The target is the PTS system glucose subfamily IIA component from Bacillota.

Target sequence: MFERFKKKEEVMKPFGTGIARSLTAVPDQVFSQKMMGDGYALELTEGTITAPVSGEVTMIFPTGHAFGITTDAGLELLIHIGIDTVELKGEGFDAVVKQGDKVKQGDVLTHVDLEFIKAQGKSLISPFIFTSGQSIVLHKEDEMVDPSTDQLLTIQK

Starting nanobody, numbered sequentially along the chain: QVQLVESGGGSAQPGGSLRLSCAVSGSIGSDLFNGWFRQAPGKQRELVARISSSGGYANYADSVKGRFTISRDNGWNTVYLQSNSLKPEDSAVYYCNVIDMMLMWDDDFNYWGQGTQVTVSS

Structure prediction before any mutation:
């Protein structure tokens, strides 16, 4: 009996621990108006940031506050930690991956000093965007989530 | 410094077509997100279409799906919006938008054109 080849729908886990928010709640119009794509945001309560999905780190901003990941299925996403955090010039970010690294879902991407970011007056709301253009339905809006949370969102094509 | 020049607006009959163009010039990176937005009188500016820097995907507002096509000519840094089967509710000022990801660390990463008017007769 031949086992059929199956295409697996990729599941997106939360990229950290915090309160899941609609993008419309992000205090920055580039994200809240979906100018870079649809997604969601986490209002972070813990500083460990993990890969929401298996794939390759295709971009790390020089300051370490944002990551591009291309998934095994070829979806492209951006994780942007906090708002206006590029202005911190890398302070408070300790990336443990580099461009070109392959990651598995749940792997640590960076450690973020949330108290430092707050002390600098920056928002901890951190967007997750499908830069490849997929839409989502967020199932856990305004709920506390962590990287083990199931059914965070559904990807629509 | 990035400059955006829109063209191709004008008047159309219902069911007609217009092709909007946005020429992008200046010191720009390779990681650009391009979009077309529109604003009718008394309404908020809304997304019409987006295209990735690679051109590998495009996203459309539900109101224009199947009628409008966004495309990009990387050799000329020009973004197009082919607007077919036009309806009176498509009447608006259309704005080209460019976001340069490599400049997101300063204030000059999010650029808008002056807009081009599209008017579809009722």
């Amino acid at each position: 009996m031949f086992e059929r080849f199956k295409k697996k729908e990729e599941v997106m886990k939360p990229f950290g621990t915090g309160i899941a928010r609609s993008l419309t709640a992000v205090p920055d119009q580039v994200f809240s108006q979906k100018m870079m794509g649809d997604g969601y945001a986490l209002e972070l309560t813990e500083g460990t940031i993990t890969a929401p999905v298996s794939g390759e780190v295709t971009m790390i901003f020089p300051t370490g506050h944002a990551f591009g990941i291309t998934t095994d299925a070829g979806l492209e996403l951006l994780i942007h930690i906090g708002i206006d955090t590029v202005e911190l010039k890398g302070e408070g970010f300790d990336a443990v991956v580099k461009q070109g690294d392959k990651v598995k879902q749940g792997d640590v991407l960076t450690h973020v000093d949330l108290e430092f970011i707050k002390a600098q007056g920056k928002s901890l709301i951190s967007p997750f965007i499908f830069t490849s253009g997929q839409s989502i339905v967020l199932h856990k809006e305004d709920e506390m989530v962590d990287p083990s949370t199931d059914q965070l969102l559904t990807i629509q094509k | 410094q990035v400059q955006l020049v829109e063209s191709g607006g004008g008047s159309a009959q219902p069911g007609g077509s217009l092709r909007l163009s946005c020429a992008v010039s200046g010191s720009i990176g390779s990681d650009l997100f391009n979009g077309w937005f529109r604003q009718a009188p008394g309404k908020q500016r809304e997304l019409v279409a987006r295209i990735s820097s690679s051109g590998g995907y495009a996203n459309y507002a539900d109101s224009v799906k199947g009628r409008f096509t966004i495309s990009r000519d990387n050799g000329w840094n020009t973004v197009y919006l082919q607007s077919n089967s036009l309806k009176p509710e498509d009447s608006a000022v259309y704005y080209c938008n460019v976001i340069d990801m490599m400049l997101m660390w300063d204030d000059d990463f999010n650029y808008w054109g002056q807009g081009t008017q599209v008017t579809v007769s009722s």

All structures and binding changes here are computed predictions, not laboratory measurements.

## Round 1: L103R and D106E

We first examine L103R and D106E, in the binder's CDR3, where neither old residue keeps steady contact with the target. Predicted binding is enhanced, and this becomes the best design so far.

R103 still has no steady partner, and E106 only grazes target V86. Elsewhere, binder I99 gains target V30 and binder W105 gains target F61 and P62, while binder R50 loses its hydrogen bond to the target's M36 backbone. The benefit may be indirect, through how the loop settles.

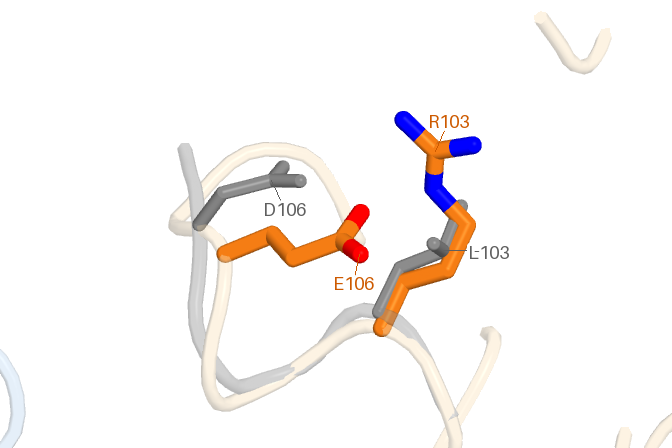
D106E and L103R, old binder overlaid on the new pose, with old side chains gray, new ones orange, and no target residue (otherwise blue) near enough to draw. The close-ups each come from a single predicted structure, whose polar contacts are dashed; the text goes by what most predictions agree on, which may be fewer bonds.

## Round 2: I99A and E106P

Now take I99A and E106P. Binder I99 rests against target V30, M35 and M36, while E106 brushes target V86. From what the model says, the pair likely diminishes binding greatly.

The binder can no longer be placed reliably. Lost hydrophobic bulk or a proline-constrained loop could be responsible, and neither swap stays.

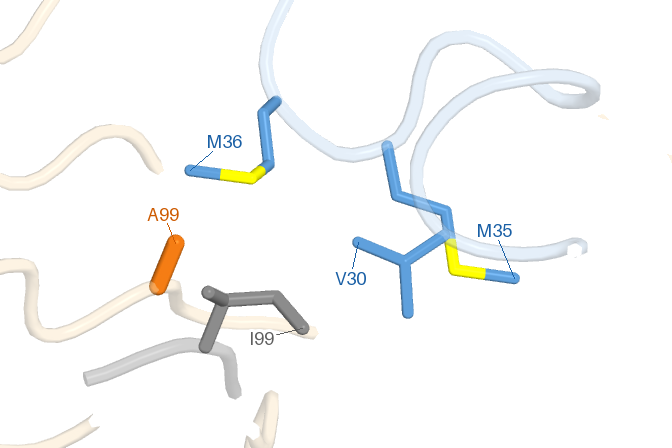
I99A with target V30, M35 and M36.

## Round 3: N97L

Binder N97, in CDR3, only skims target M35. Once N97L is introduced, the nanobody becomes a far weaker predicted binder.

No dependable pose emerges, which so faint a contact doesn't explain. Asparagine stays.

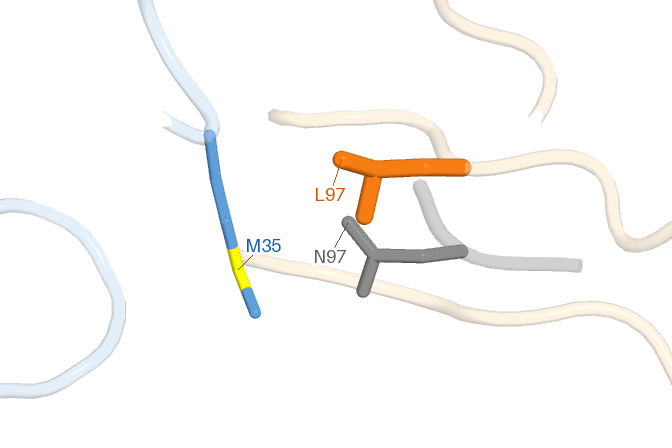
N97L with target M35.

## Round 4: F33M, N59S and F109L

Binder F33, in CDR1, lies against target M36 and T131. Binder N59, in CDR2, hydrogen-bonds to the target's G133 backbone, and binder F109, in CDR3, meets target V30. Combining F33M, N59S and F109L is worth a look, because it severely impairs predicted binding.

The pose becomes uncertain, and the set is dropped. Removing aromatic rings may cost packing, but we can't single out a swap.

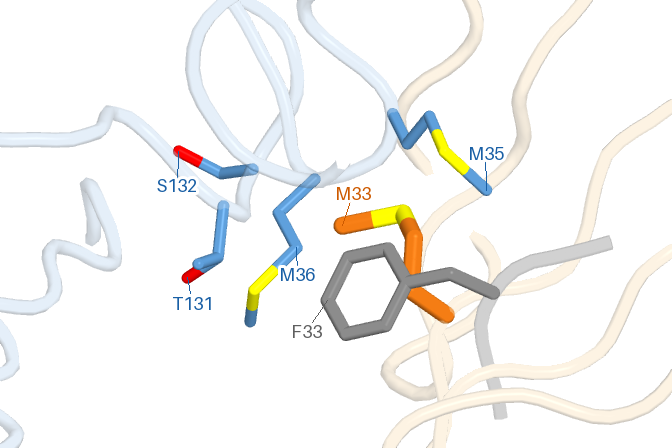
F33M with target M35, M36, T131 and S132.

## Round 5: F33I and R50H

Here we examine F33I and R50H. Both old residues touch target M36, and F33 also reaches target T131. Predicted binding is diminished, so neither is kept.

I33 retains those partners, but H50 only brushes target K34 through G37. Binder M101 gains target T131, and binder I99 loses target V30. Histidine may be too short to replace arginine, though isoleucine could also contribute.

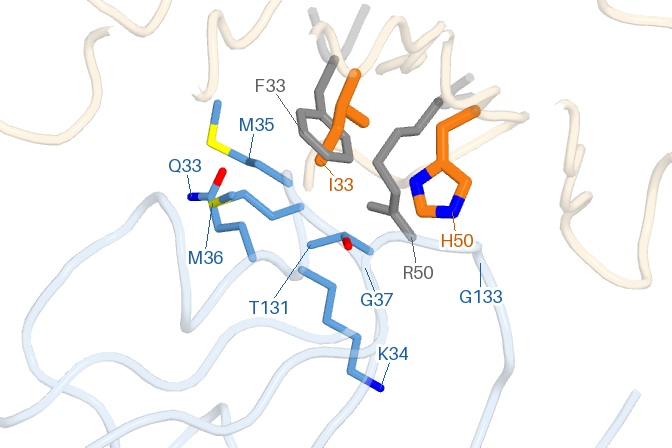
R50H and F33I with target Q33 through G37, T131 and G133.

## Round 6: N59S and W105L

Next come N59S and W105L. Binder N59 bonds to the target's G133 backbone, and W105 leans on target F61 and P62. By the model's account, the pair likely diminishes binding, and it is dropped.

S59 touches G133 without the hydrogen bond, and L105 finds no steady partner. Binder Y57 and I99 lose target G133 and V30, respectively, though binder M101 gains target F61. The missing bond or the missing ring could matter.

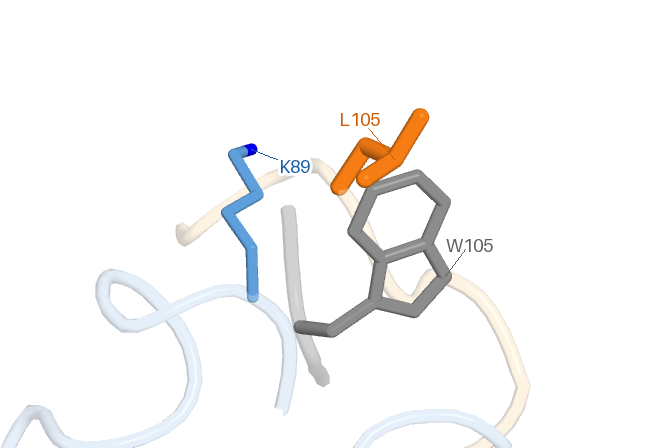
W105L with target K89, the old binder overlaid on the new pose.

## Round 7: F33Y

Binder F33 sits against target M36 and T131. Once F33Y adds a hydroxyl, the nanobody is expected to bind more weakly.

Y33 has the same partners, so the contacts don't explain the loss. Perhaps the hydroxyl is awkward to bury. Phenylalanine stays.

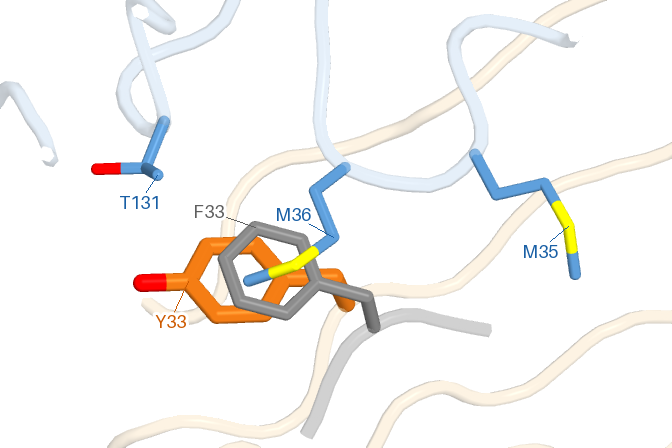
F33Y with target M35, M36 and T131.

## Round 8: F33L and I99V

Binder F33 touches target M36 and T131, and binder I99 covers target V30, M35 and M36. Pairing F33L with I99V deserves a look, because it sharply impairs modelled binding.

There is no trustworthy pose, and the pair is discarded. Trimming both side chains around M36 may leave the packing too loose.

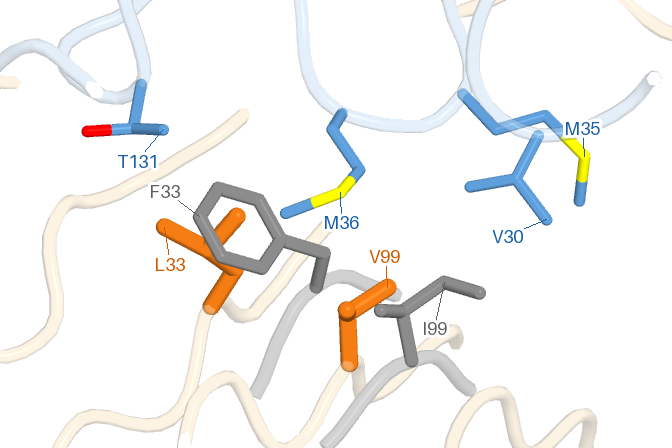
F33L and I99V with target V30, M35, M36 and T131.

## Round 9: Y57W

Here we examine Y57W in CDR2, where the tyrosine touches target S132, G133 and K157. Predicted binding is essentially unaffected.

W57 keeps S132 and G133 and trades K157 for target M36 and G37, perhaps an even exchange. The swap isn't carried forward.

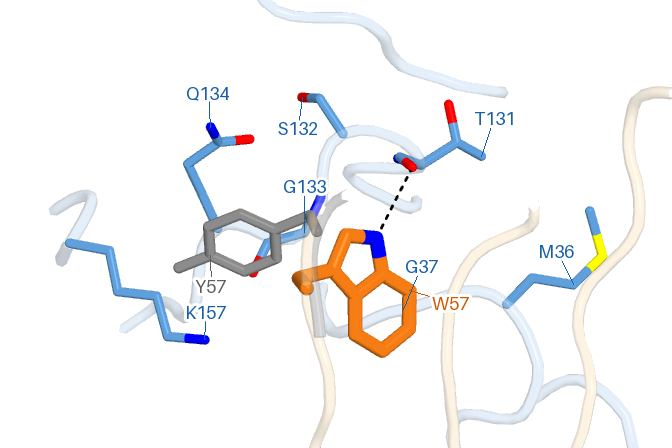
Y57W with target M36, G37, T131 through Q134 and K157.

## Round 10: S54T

Binder S54, in CDR2, hydrogen-bonds to target E76. From what the model says, S54T likely has little effect on binding.

Threonine keeps the bond and adds packing against E76, while binder I99 loses target V30. Either hydroxyl seems to serve, and serine stays.

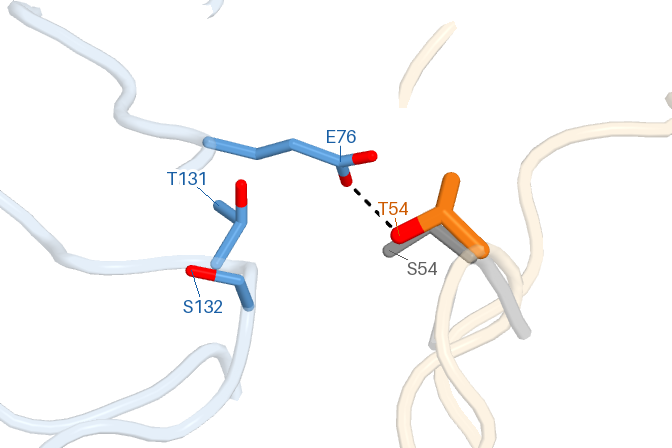
S54T with target E76, T131 and S132.

## Round 11: N97D

We return to binder N97, at the edge of target M35. With N97D in place, the nanobody is predicted to bind far more weakly.

Its placement is unreliable, and the swap is dropped. Since similarly sized leucine and aspartate both fail, the neutral amide may support the binder's own structure.

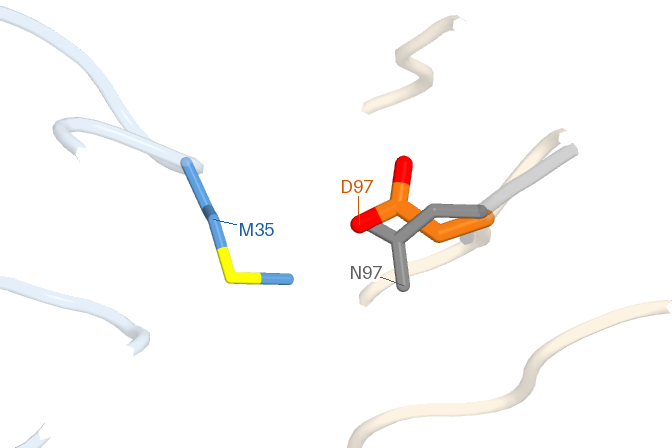
N97D with target M35, the variant overlaid on the earlier pose.

## Round 12: I99A

Binder I99 nestles against target V30, M35 and M36. I99A alone is worth a look, because it badly impairs predicted binding.

No convincing pose survives, even without the proline of round 2. Alanine is probably too small for this hydrophobic patch, and it is rejected.

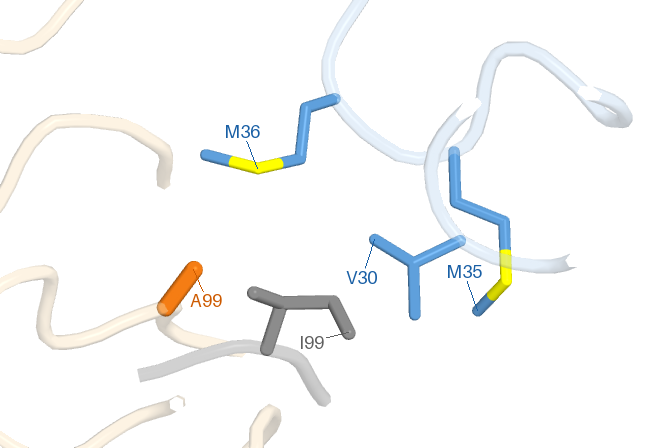
I99A with target V30, M35 and M36.

## Round 13: G55N

Here we examine G55N, at a CDR2 glycine with no lasting target contact. Predicted binding is enhanced, giving a new best design so far.

N55 lightly touches target E76 and S132. An amide plausibly suits these polar neighbours, though such faint contacts explain little.

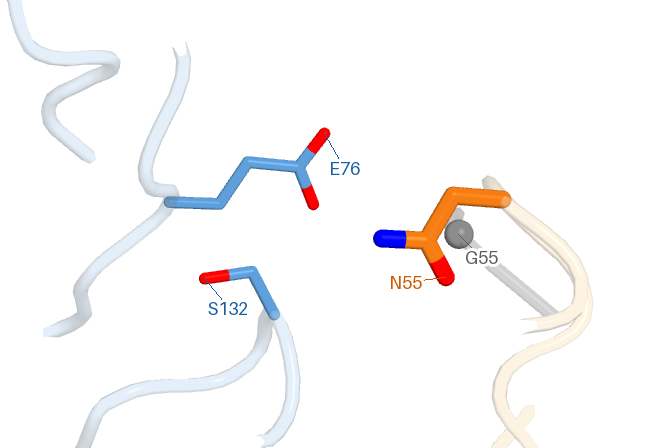
G55N with target E76 and S132.

## Round 14: S52F, Y57R and D108F

Now take S52F, Y57R and D108F. In the binder's CDR2, S52 grazes target T131 and Y57 touches target G133; in CDR3, D108 has no steady partner. The model says the trio likely enhances binding, and all three are carried forward.

The pose shifts. F52 lies across target G37 and T131 through G133. R57 hydrogen-bonds to the backbone of target G133 and K157. F108 settles among target M36, F61, L78 and H80. Nearby CDR3 contacts rearrange, with binder R103 replacing binder M102 against target M59. Burying aromatic rings in place of small polar groups probably helps, but no swap is isolated.

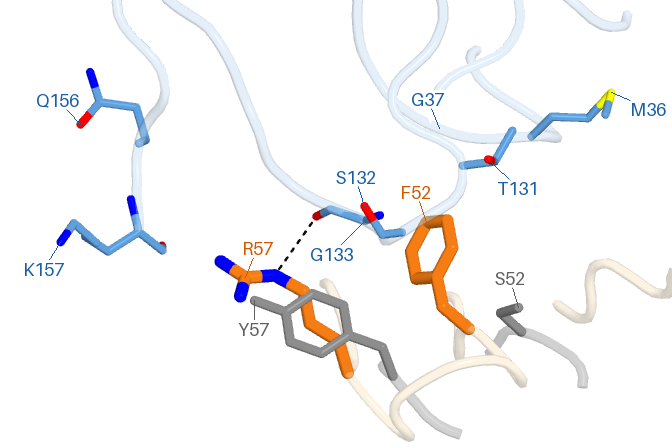
Y57R and S52F with target M36, G37, T131 through G133, Q156 and K157.

## Round 15: F52Y, N97H and F108Y

Binder F52 covers target G37 and the T131 loop, binder N97 skims target M35, and binder F108 fills the patch around target F61 and L78. Once F52Y, N97H and F108Y are introduced, the nanobody becomes a much weaker predicted binder, so none stays.

In a shifted pose, Y52 merely brushes target E76, and H97 rests on M35. Y108 leaves its patch for target V30 and F31, hydrogen-bonding to target D28. That largely nonpolar patch may disfavor a hydroxyl, but replacing N97 has been costly by itself.

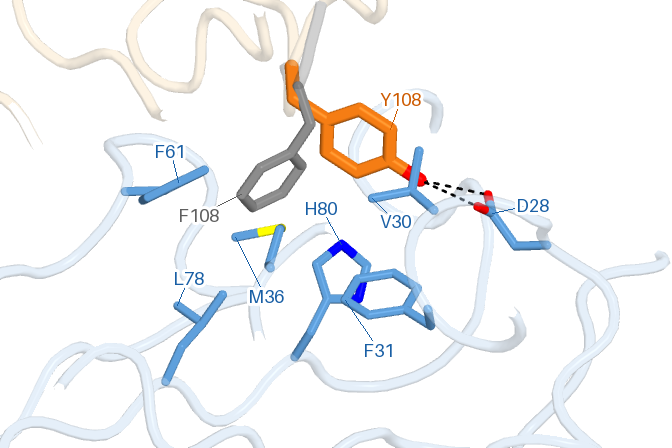
F108Y with target D28, V30, F31, M36, F61, L78 and H80.

## Round 16: I99V and M102S

Binder I99 touches target V30, M35 and M36, while binder M102 now lacks a steady partner. I99V with M102S merits a look, because it improves predicted binding, making this the best design so far.

V99 keeps the same partners, and S102 still has none. Binder M101 regains target M36, and binder M104 takes up target M59 and F61 as binder R103 and E106 let go. CDR3 may settle better, though we can't divide the credit. Valine, part of a losing pair in round 8, is tolerated here.

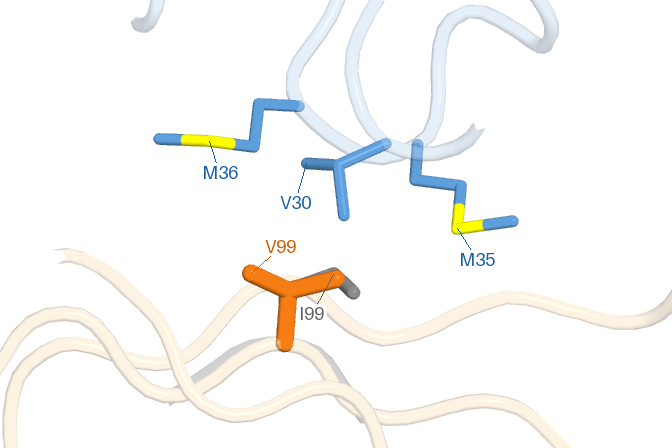
I99V with target V30, M35 and M36.

## Round 17: R57Q, D107G and N110H

Here we examine R57Q, D107G and N110H. Binder R57 lies along target G133 and Q134. Binder D107 hydrogen-bonds to target H65 and H80 and touches target V86, while binder N110 meets target V30. Predicted binding is greatly diminished, and the set is dropped.

Q57 bonds to the target's S132 backbone and H110 adds target M35, but G107 only grazes V86. Binder R50 and S54 lose their hydrogen bonds to target M35 and E76, respectively. Losing the carboxylate beside the histidines is one possible cause.

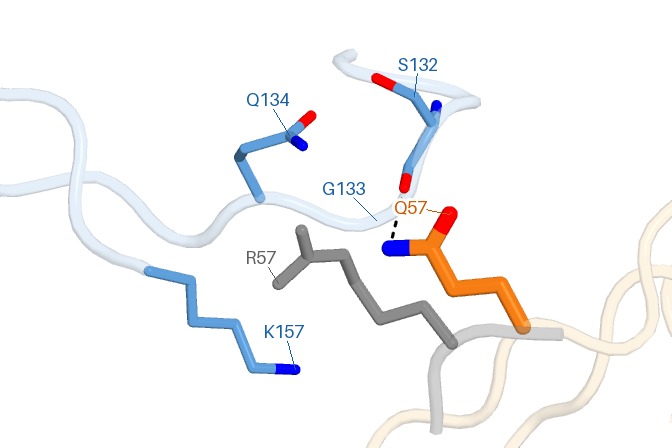
R57Q with target S132, G133, Q134 and K157.

## Round 18: F33I, F52Y and D107K

Consider F33I, F52Y and D107K. Binder F33 and F52 both touch target M36 and the T131 loop, and binder D107 holds target H65 and H80. From what the model says, the combination likely leaves binding about the same, and it isn't adopted.

I33 keeps only M36, Y52 hydrogen-bonds to that residue's backbone, and K107 exchanges the histidines for a salt bridge with target E87. Binder R50 loses target M35, and binder V99 loses target V30. The new polar contacts may offset the losses.

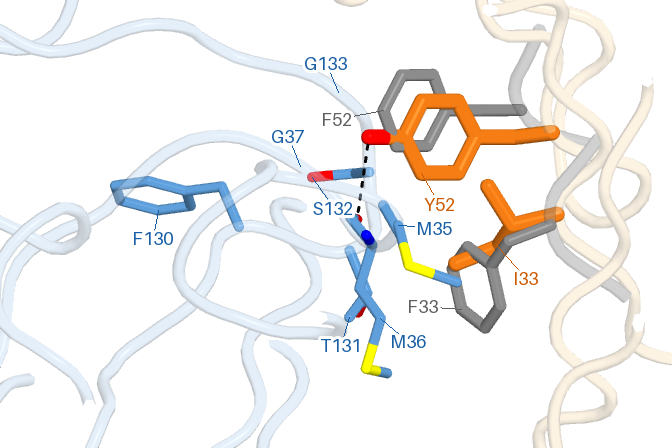
F52Y and F33I with target M35 through G37 and F130 through G133.

## What this target wants

The overall best design comes from round 16 and carries S52F, G55N, Y57R, I99V, M102S, L103R, D106E and D108F. It is predicted to bind far better than the start, with a confidently modelled interface.

Final sequence: QVQLVESGGGSAQPGGSLRLSCAVSGSIGSDLFNGWFRQAPGKQRELVARIFSSNGRANYADSVKGRFTISRDNGWNTVYLQSNSLKPEDSAVYYCNVVDMSRMWEDFFNYWGQGTQVTVSS

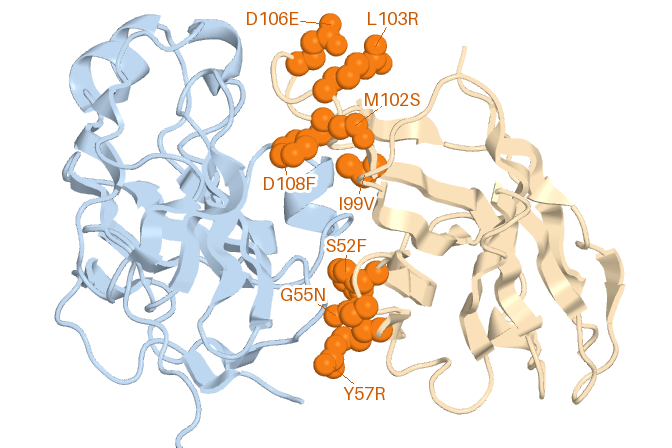
The final complex, target pale blue and binder pale orange, with side chains that differ from the start as orange spheres.

The predictions favor hydrophobic cover around target M35 and M36, from binder F33, framework F37 and W112, and isoleucine or valine at 99. They favor designs with binder F52 against the target's T131 loop, binder F108 in the patch around target F61 and L78, and binder M101, M104 and W105 along target M59 through T63. Much of this evidence comes from combined swaps.

Around that core, they favor polar partners: a hydroxyl at binder 54 for target E76, and asparagines at binder 55 and 59 for the backbone of target S132 and G133, with binder R57 alongside. Binder D107 suits target H65 and H80, although a lysine reaching target E87 is tolerated in one combination.

They disfavor alanine at binder 99, tyrosine at binder 33, and every tested replacement of binder N97, a residue that appears to matter even though it hardly reaches the target.